The target is the thioredoxin domain of human DnaJ homolog subfamily C member 16.

Target sequence: FYFDESFFHFPFNSERRDSIDEKYLLHFSHYVNEVVPDSFKKPYLIKITSDWCFSCIHIEPVWKEVIQELEELGVGIGVVHAGYERRLAHHLGAHSTPSILGIINGKISFFHNAVVRENLRQFVESLLP

Starting binder sequence: SEVELFKKFLKKFLKPFKEKKKNGVSPKELIEILKDFLKNELGYIKSVKNPKDKKIIFQLLMDMVEAALA

All structures and outcomes below are computed predictions, and none has been tested by experiment.

## Design 1

What does p.Val25Glu + p.Glu41Tyr do to the starting binder?

Prediction: The design fares as poorly in silico as the start, which remains the incumbent, the best design so far. The binder gains a charge in a loop and trades an acid for an aromatic ring in helix 2. Neither version docks reliably, so no contacts can be assigned.

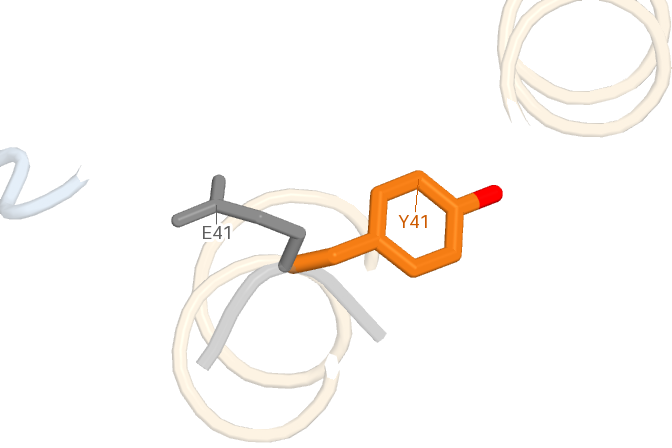
The p.Glu41Tyr site with the old binder overlaid on the new pose, old side chain gray and new orange; target residues, otherwise blue, are too distant to appear. Dashes in these pictures mark polar contacts in a single prediction; the text follows the consensus of the predictions, so the two can differ.

## Design 2

Does p.Lys20Met + p.Glu41Asp improve on the incumbent?

Prediction: No, the predicted effect is neutral. Methionine removes a positive charge from binder helix 1, and aspartate shortens the acid in helix 2. The binder's placement stays uncertain, and both mutations are dropped.

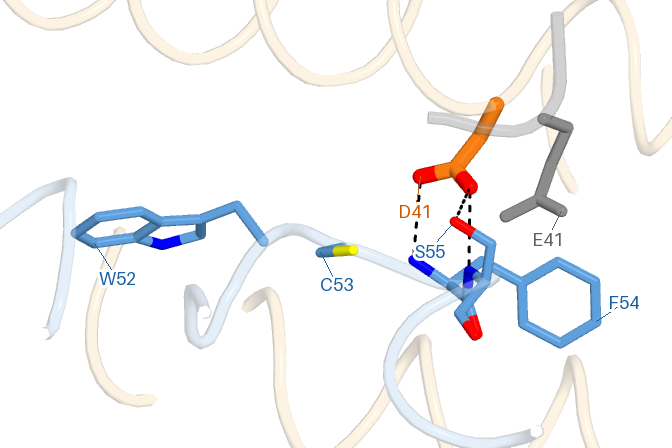
The p.Glu41Asp site with target Trp52, Cys53, Phe54 and Ser55.

## Design 3

How does p.Lys20Met + p.Ile56Glu fare?

Prediction: It does no better in silico than the incumbent. The same helix 1 methionine now accompanies an acid in place of a hydrophobic residue in helix 3. This more negative binder still finds no dependable pose and is set aside.

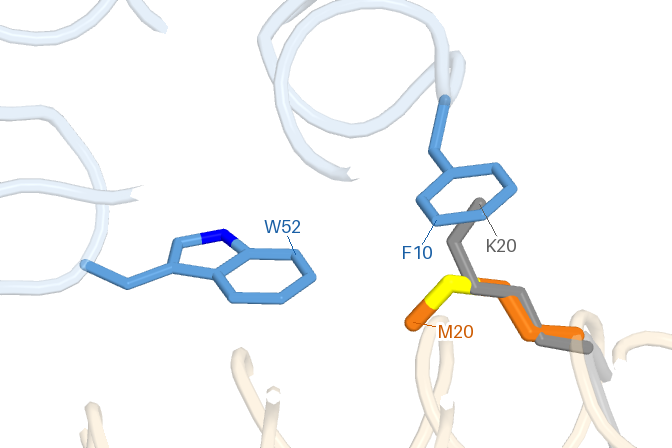
The p.Lys20Met site with target Phe10 and Trp52, the old binder overlaid on the new pose.

## Design 4

What follows from p.Ile33Tyr + p.Tyr44Asn, both in binder helix 2?

Prediction: The pair is predicted to be neither helpful nor harmful, and is not kept. One position gains an aromatic ring while the other gives one up for a small amide. Without a trustworthy complex, neither change can be tied to a target residue.

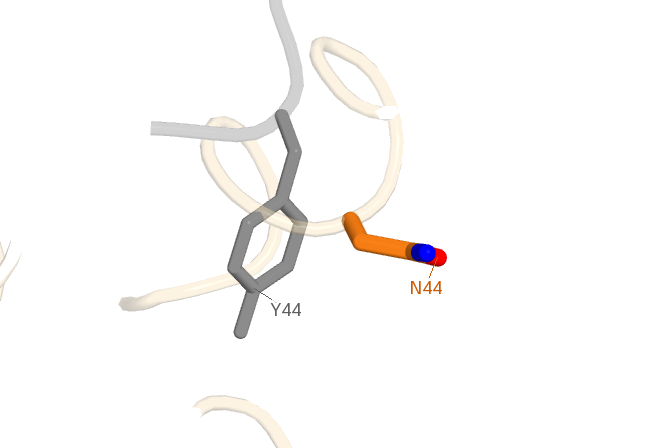
The p.Tyr44Asn site, the old binder overlaid on the new pose, with no target residue near enough to draw.

## Design 5

What is the effect of p.Phe37Ala alone?

Prediction: The computed result is as poor as before, and the incumbent stays. Alanine strips a large hydrophobic ring from binder helix 2. Since neither version docks convincingly, the tie says little about that ring's value in a formed interface.

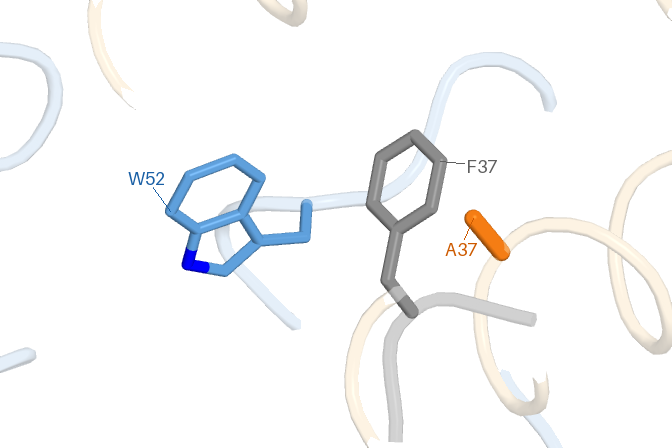
The p.Phe37Ala site with target Trp52.

## Design 6

Does p.Phe9Glu + p.Asp36Thr change the outlook?

Prediction: No change is predicted, so the pair is discarded. Binder helix 1 exchanges an aromatic ring for an acid, and helix 2 exchanges an acid for a small neutral side chain. Where the binder sits remains unresolved.

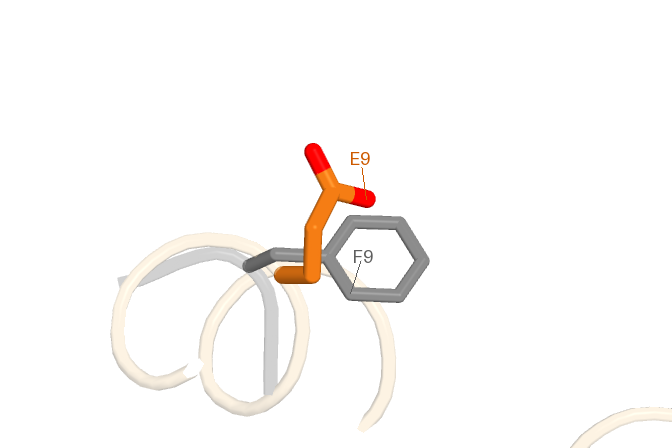
The p.Phe9Glu site, the old binder overlaid on the new pose, with no target residue within drawing range.

## Design 7

What does the charge reversal p.Glu4Lys do?

Prediction: It ties in silico with the poor incumbent and is not retained. A positive side chain replaces a negative one early in binder helix 1, but no credible binding mode emerges.

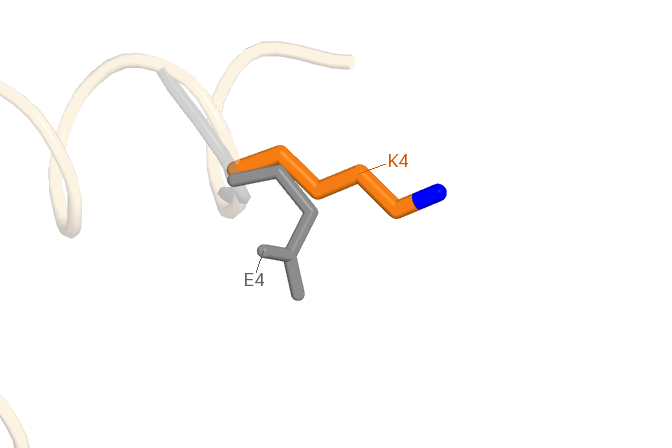
The p.Glu4Lys site, the old binder overlaid on the new pose, with no target residue close enough to show.

## Design 8

How does p.Glu32Ile + p.Asn40Asp, in binder helix 2, compare with the incumbent?

Prediction: The pair is predicted to stabilize the complex, and this design becomes the incumbent. The binder now adopts a defined pose. Its Asp40 rests against target Thr97 and hydrogen bonds to that residue, including its backbone, while binder Ile32 has no consistent target partner.

A carboxylate is a good acceptor for hydroxyl and backbone NH groups, so Asp40 plausibly anchors the binder at this target loop. The mutations arrive together, however, and an indirect contribution from Ile32 cannot be excluded.

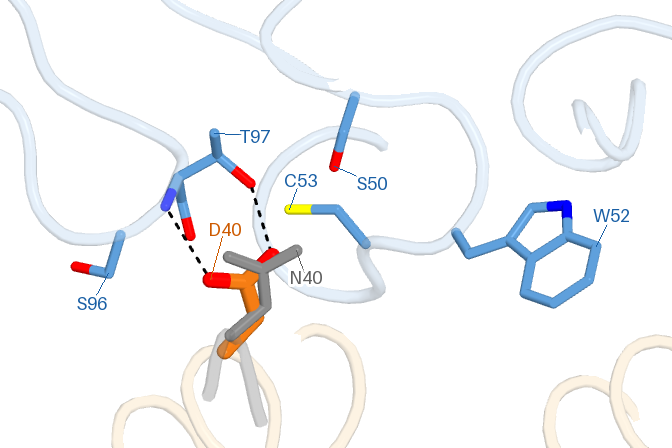
The p.Asn40Asp site with target Ser50, Trp52, Cys53, Ser96 and Thr97.

## Design 9

What happens with p.Glu2Met, at the start of binder helix 1?

Prediction: The predicted effect is probably negative, and the binder keeps Glu2. The glutamate only grazes target Phe54 and His58, whereas methionine lies against both. The pose shifts, and binder Phe13 meets target Phe12. These added contacts do not explain the likely setback: more contact need not mean a better design.

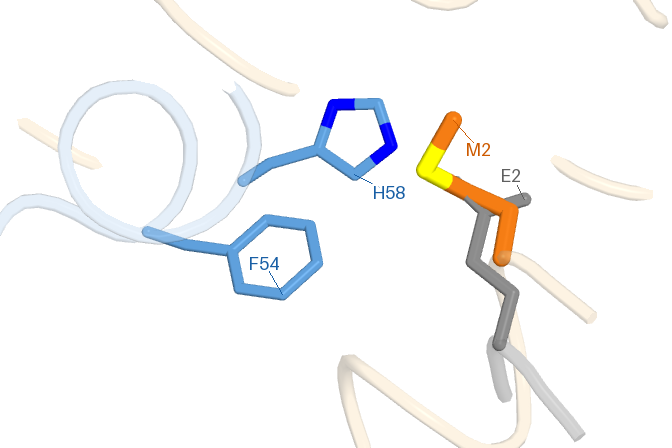
The p.Glu2Met site with target Phe54 and His58.

## Design 10

Does p.Leu5Met + p.Val25Leu make a difference?

Prediction: Hardly; the pair is predicted to be harmless but offers no gain, and is not kept. In binder helix 1, Met5 leans on target Phe54 as leucine does. In the binder's loop, Leu25 brushes target Asp4, where valine has no lasting contact.

As the pose moves, binder Lys20 hydrogen bonds to target Ser6 and binder Ile32 meets target Tyr2. Against that, binder Glu29 approaches the like-charged target Asp4, binder Asp36 loses its salt bridge to target Arg86, and binder Glu41 loses its hydrogen bond to the target Phe54 backbone. Gains and losses may roughly cancel.

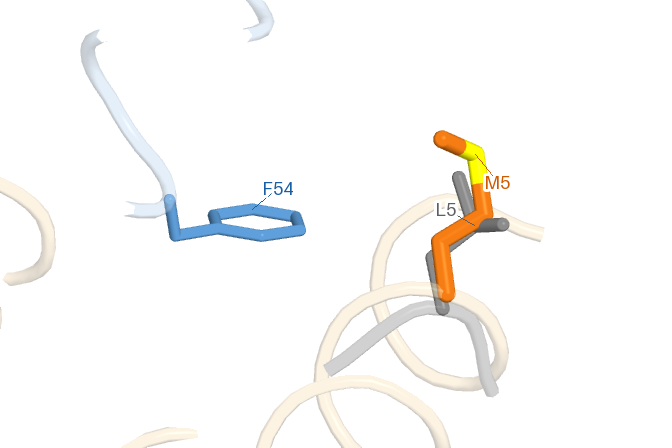
The p.Leu5Met site with target Phe54.

## Design 11

What comes of p.Glu41Asn in binder helix 2?

Prediction: This mutation is predicted to strengthen binding and is carried forward. Binder Glu41 hydrogen bonds to the backbone of target Phe54; Asn41 engages the backbone of Trp52 as well. An amide can both donate and accept hydrogen bonds, which may suit this stretch better than a carboxylate that only accepts. The earlier tyrosine and aspartate, tried in binders without a settled pose, offer no fair comparison.

The binder also shifts, bringing its Phe13 and Lys20 onto target Phe12. Binder Asp40 gains contact with target Cys53 but gives up its packing and backbone hydrogen bond at target Thr97.

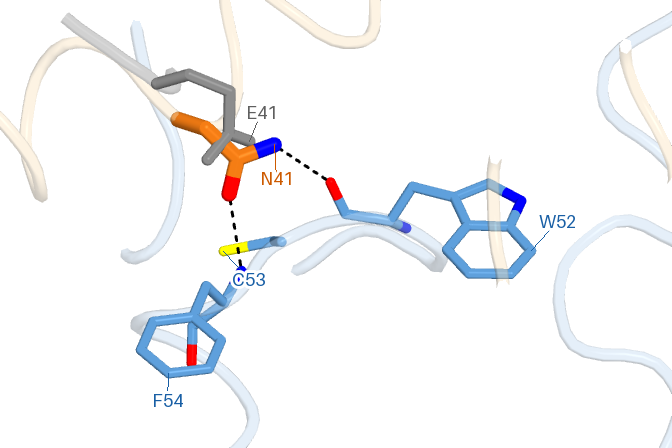
The p.Glu41Asn site with target Trp52, Cys53 and Phe54.

## Design 12

How does the complex respond to p.Lys39Gln in binder helix 2?

Prediction: The design is about level in silico with the incumbent, which stays. Binder Lys39 skims target His95, and the neutral glutamine makes only glancing contact with target His95, Ser96 and Thr97. In the altered pose, binder Glu2 meets target Phe54 and binder Leu5 meets target Phe7 and Phe8. Meanwhile binder Phe13 and Lys20 leave target Phe12, and binder Asp40 leaves target Cys53. The lysine's charge appears to matter little here.

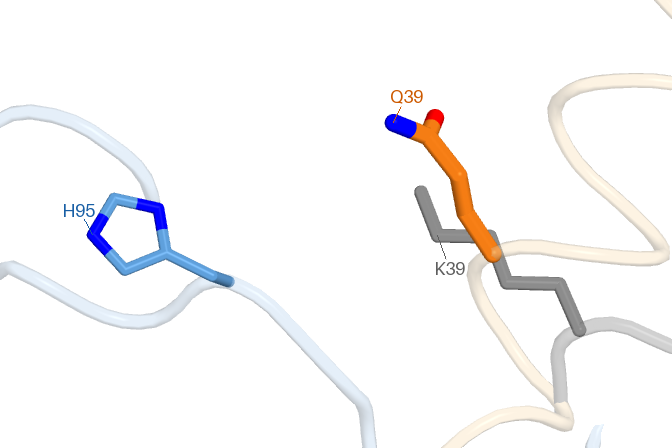
The p.Lys39Gln site with target His95.

## Design 13

What does p.Phe37Ala do in the present incumbent?

Prediction: It is predicted to destabilize the complex and is rejected. Both phenylalanine and alanine at this helix 2 position touch target Trp52, but a methyl group probably covers the broad indole much less well than a ring does. The pose rearranges: binder Lys12 moves from target Trp52 to Pro11, binder Phe13 moves from target Phe12 to Pro11 and Asp51, and binder Pro16 loses target Phe12.

The same mutation is neutral in Design 5, presumably because there is no established interface there to damage.

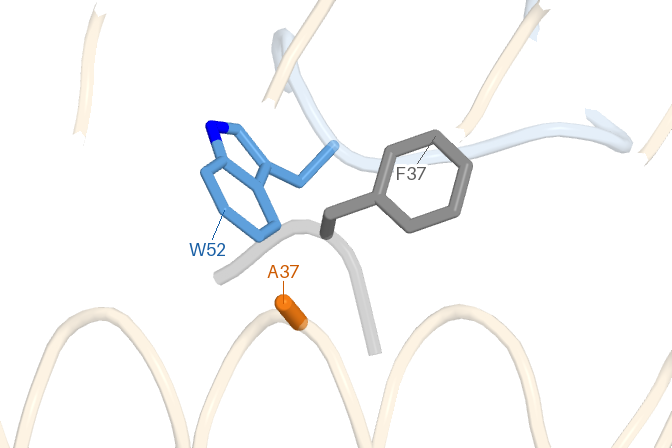
The p.Phe37Ala site beside target Trp52.

## Design 14

Where does p.Ile33Phe + p.Lys39Arg, in binder helix 2, leave the design?

Prediction: It outperforms the incumbent in silico and replaces it. Binder Ile33 contacts target Phe12, whereas Phe33 reaches both Phe12 and Trp52. Binder Arg39 turns lysine's faint touch on target His95 into close contact with target Ala82, His95 and Ser96, although it sits near the positive target Arg86.

The ring may bridge the target's aromatics, and arginine's broad guanidinium may offer enough surface to offset the repulsion, but neither mutation is tested alone. With the accompanying shift, binder Glu2 settles on target Phe54, and binder Asp40 touches and hydrogen bonds to target Trp52. Binder Phe9 loses target Cys53 and Ile57, and binder Lys12 loses target Trp52.

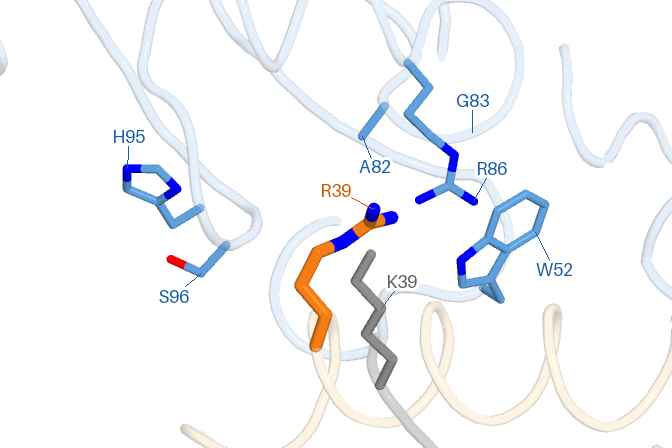
The p.Lys39Arg site with target Trp52, Ala82, Gly83, Arg86, His95 and Ser96.

## Design 15

What is the consequence of p.Pro16Ala in binder helix 1?

Prediction: The mutation is predicted to be harmless, without a clear benefit, and the incumbent stands. Binder Pro16 lies against target Phe10 and Pro11; in a shifted pose, Ala16 lies against target Trp52. Binder Leu5 moves from target Phe54 to Phe3 and Phe8, and binder Lys8 also reaches target Phe8. Binder Glu2 loses target Phe54, and binder Phe13 loses target Phe12. Alanine usually suits a helix better than proline, but here it seems to exchange one set of contacts for a comparable one.

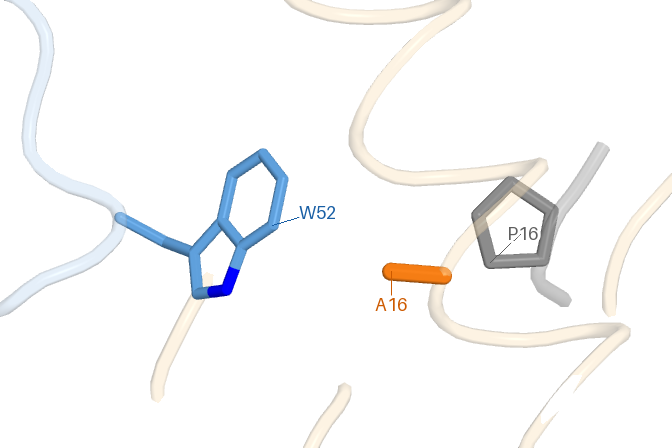
The p.Pro16Ala site with target Trp52, the old binder overlaid on the new pose.

## The best design

Design 14 is the best overall, carrying p.Glu32Ile + p.Ile33Phe + p.Lys39Arg + p.Asn40Asp + p.Glu41Asn. It far outperforms the start in silico, and its interface is predicted with moderate confidence.

Final binder sequence: SEVELFKKFLKKFLKPFKEKKKNGVSPKELIIFLKDFLRDNLGYIKSVKNPKDKKIIFQLLMDMVEAALA

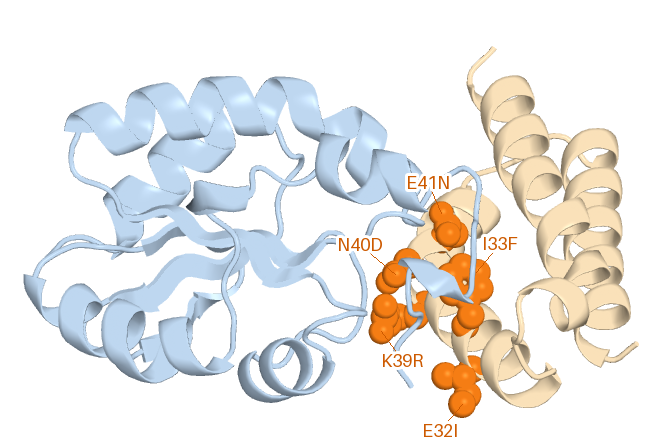
The whole final complex, with the target pale blue, the binder pale orange and the side chains that differ from the start as orange spheres.

## What this target wants

The predictions favor a hydrophobic, largely aromatic face around target Trp52, Phe54 and Phe12. Binder Phe9, Phe33 and Phe37 meet Trp52; binder Leu5, Phe6, Phe9 and Tyr44 gather on Phe54; and binder Phe13 and Phe33 cover Phe12. At the edge, binder Lys12 and Pro16 contact target Pro11, and binder Val25 contacts target Phe7.

They also favor short polar side chains on binder helix 2. Aspartate at 40 hydrogen bonds to target Ser50, Trp52 and Thr97, and aspartate at 36 pairs with target Arg86. Asparagine at 41, the only improvement isolated as a single mutation, engages the target backbone at Trp52 and Phe54. Arginine at 39 fits against target Ala82, His95 and Ser96, though its benefit is seen only together with binder Phe33.

The predictions argue against shrinking binder Phe37 to alanine, and probably against methionine in place of binder Glu2, which hydrogen bonds to target His58 in the final model. The changes tried at binder positions 5, 16 and 25 are tolerated but bring no predicted gain.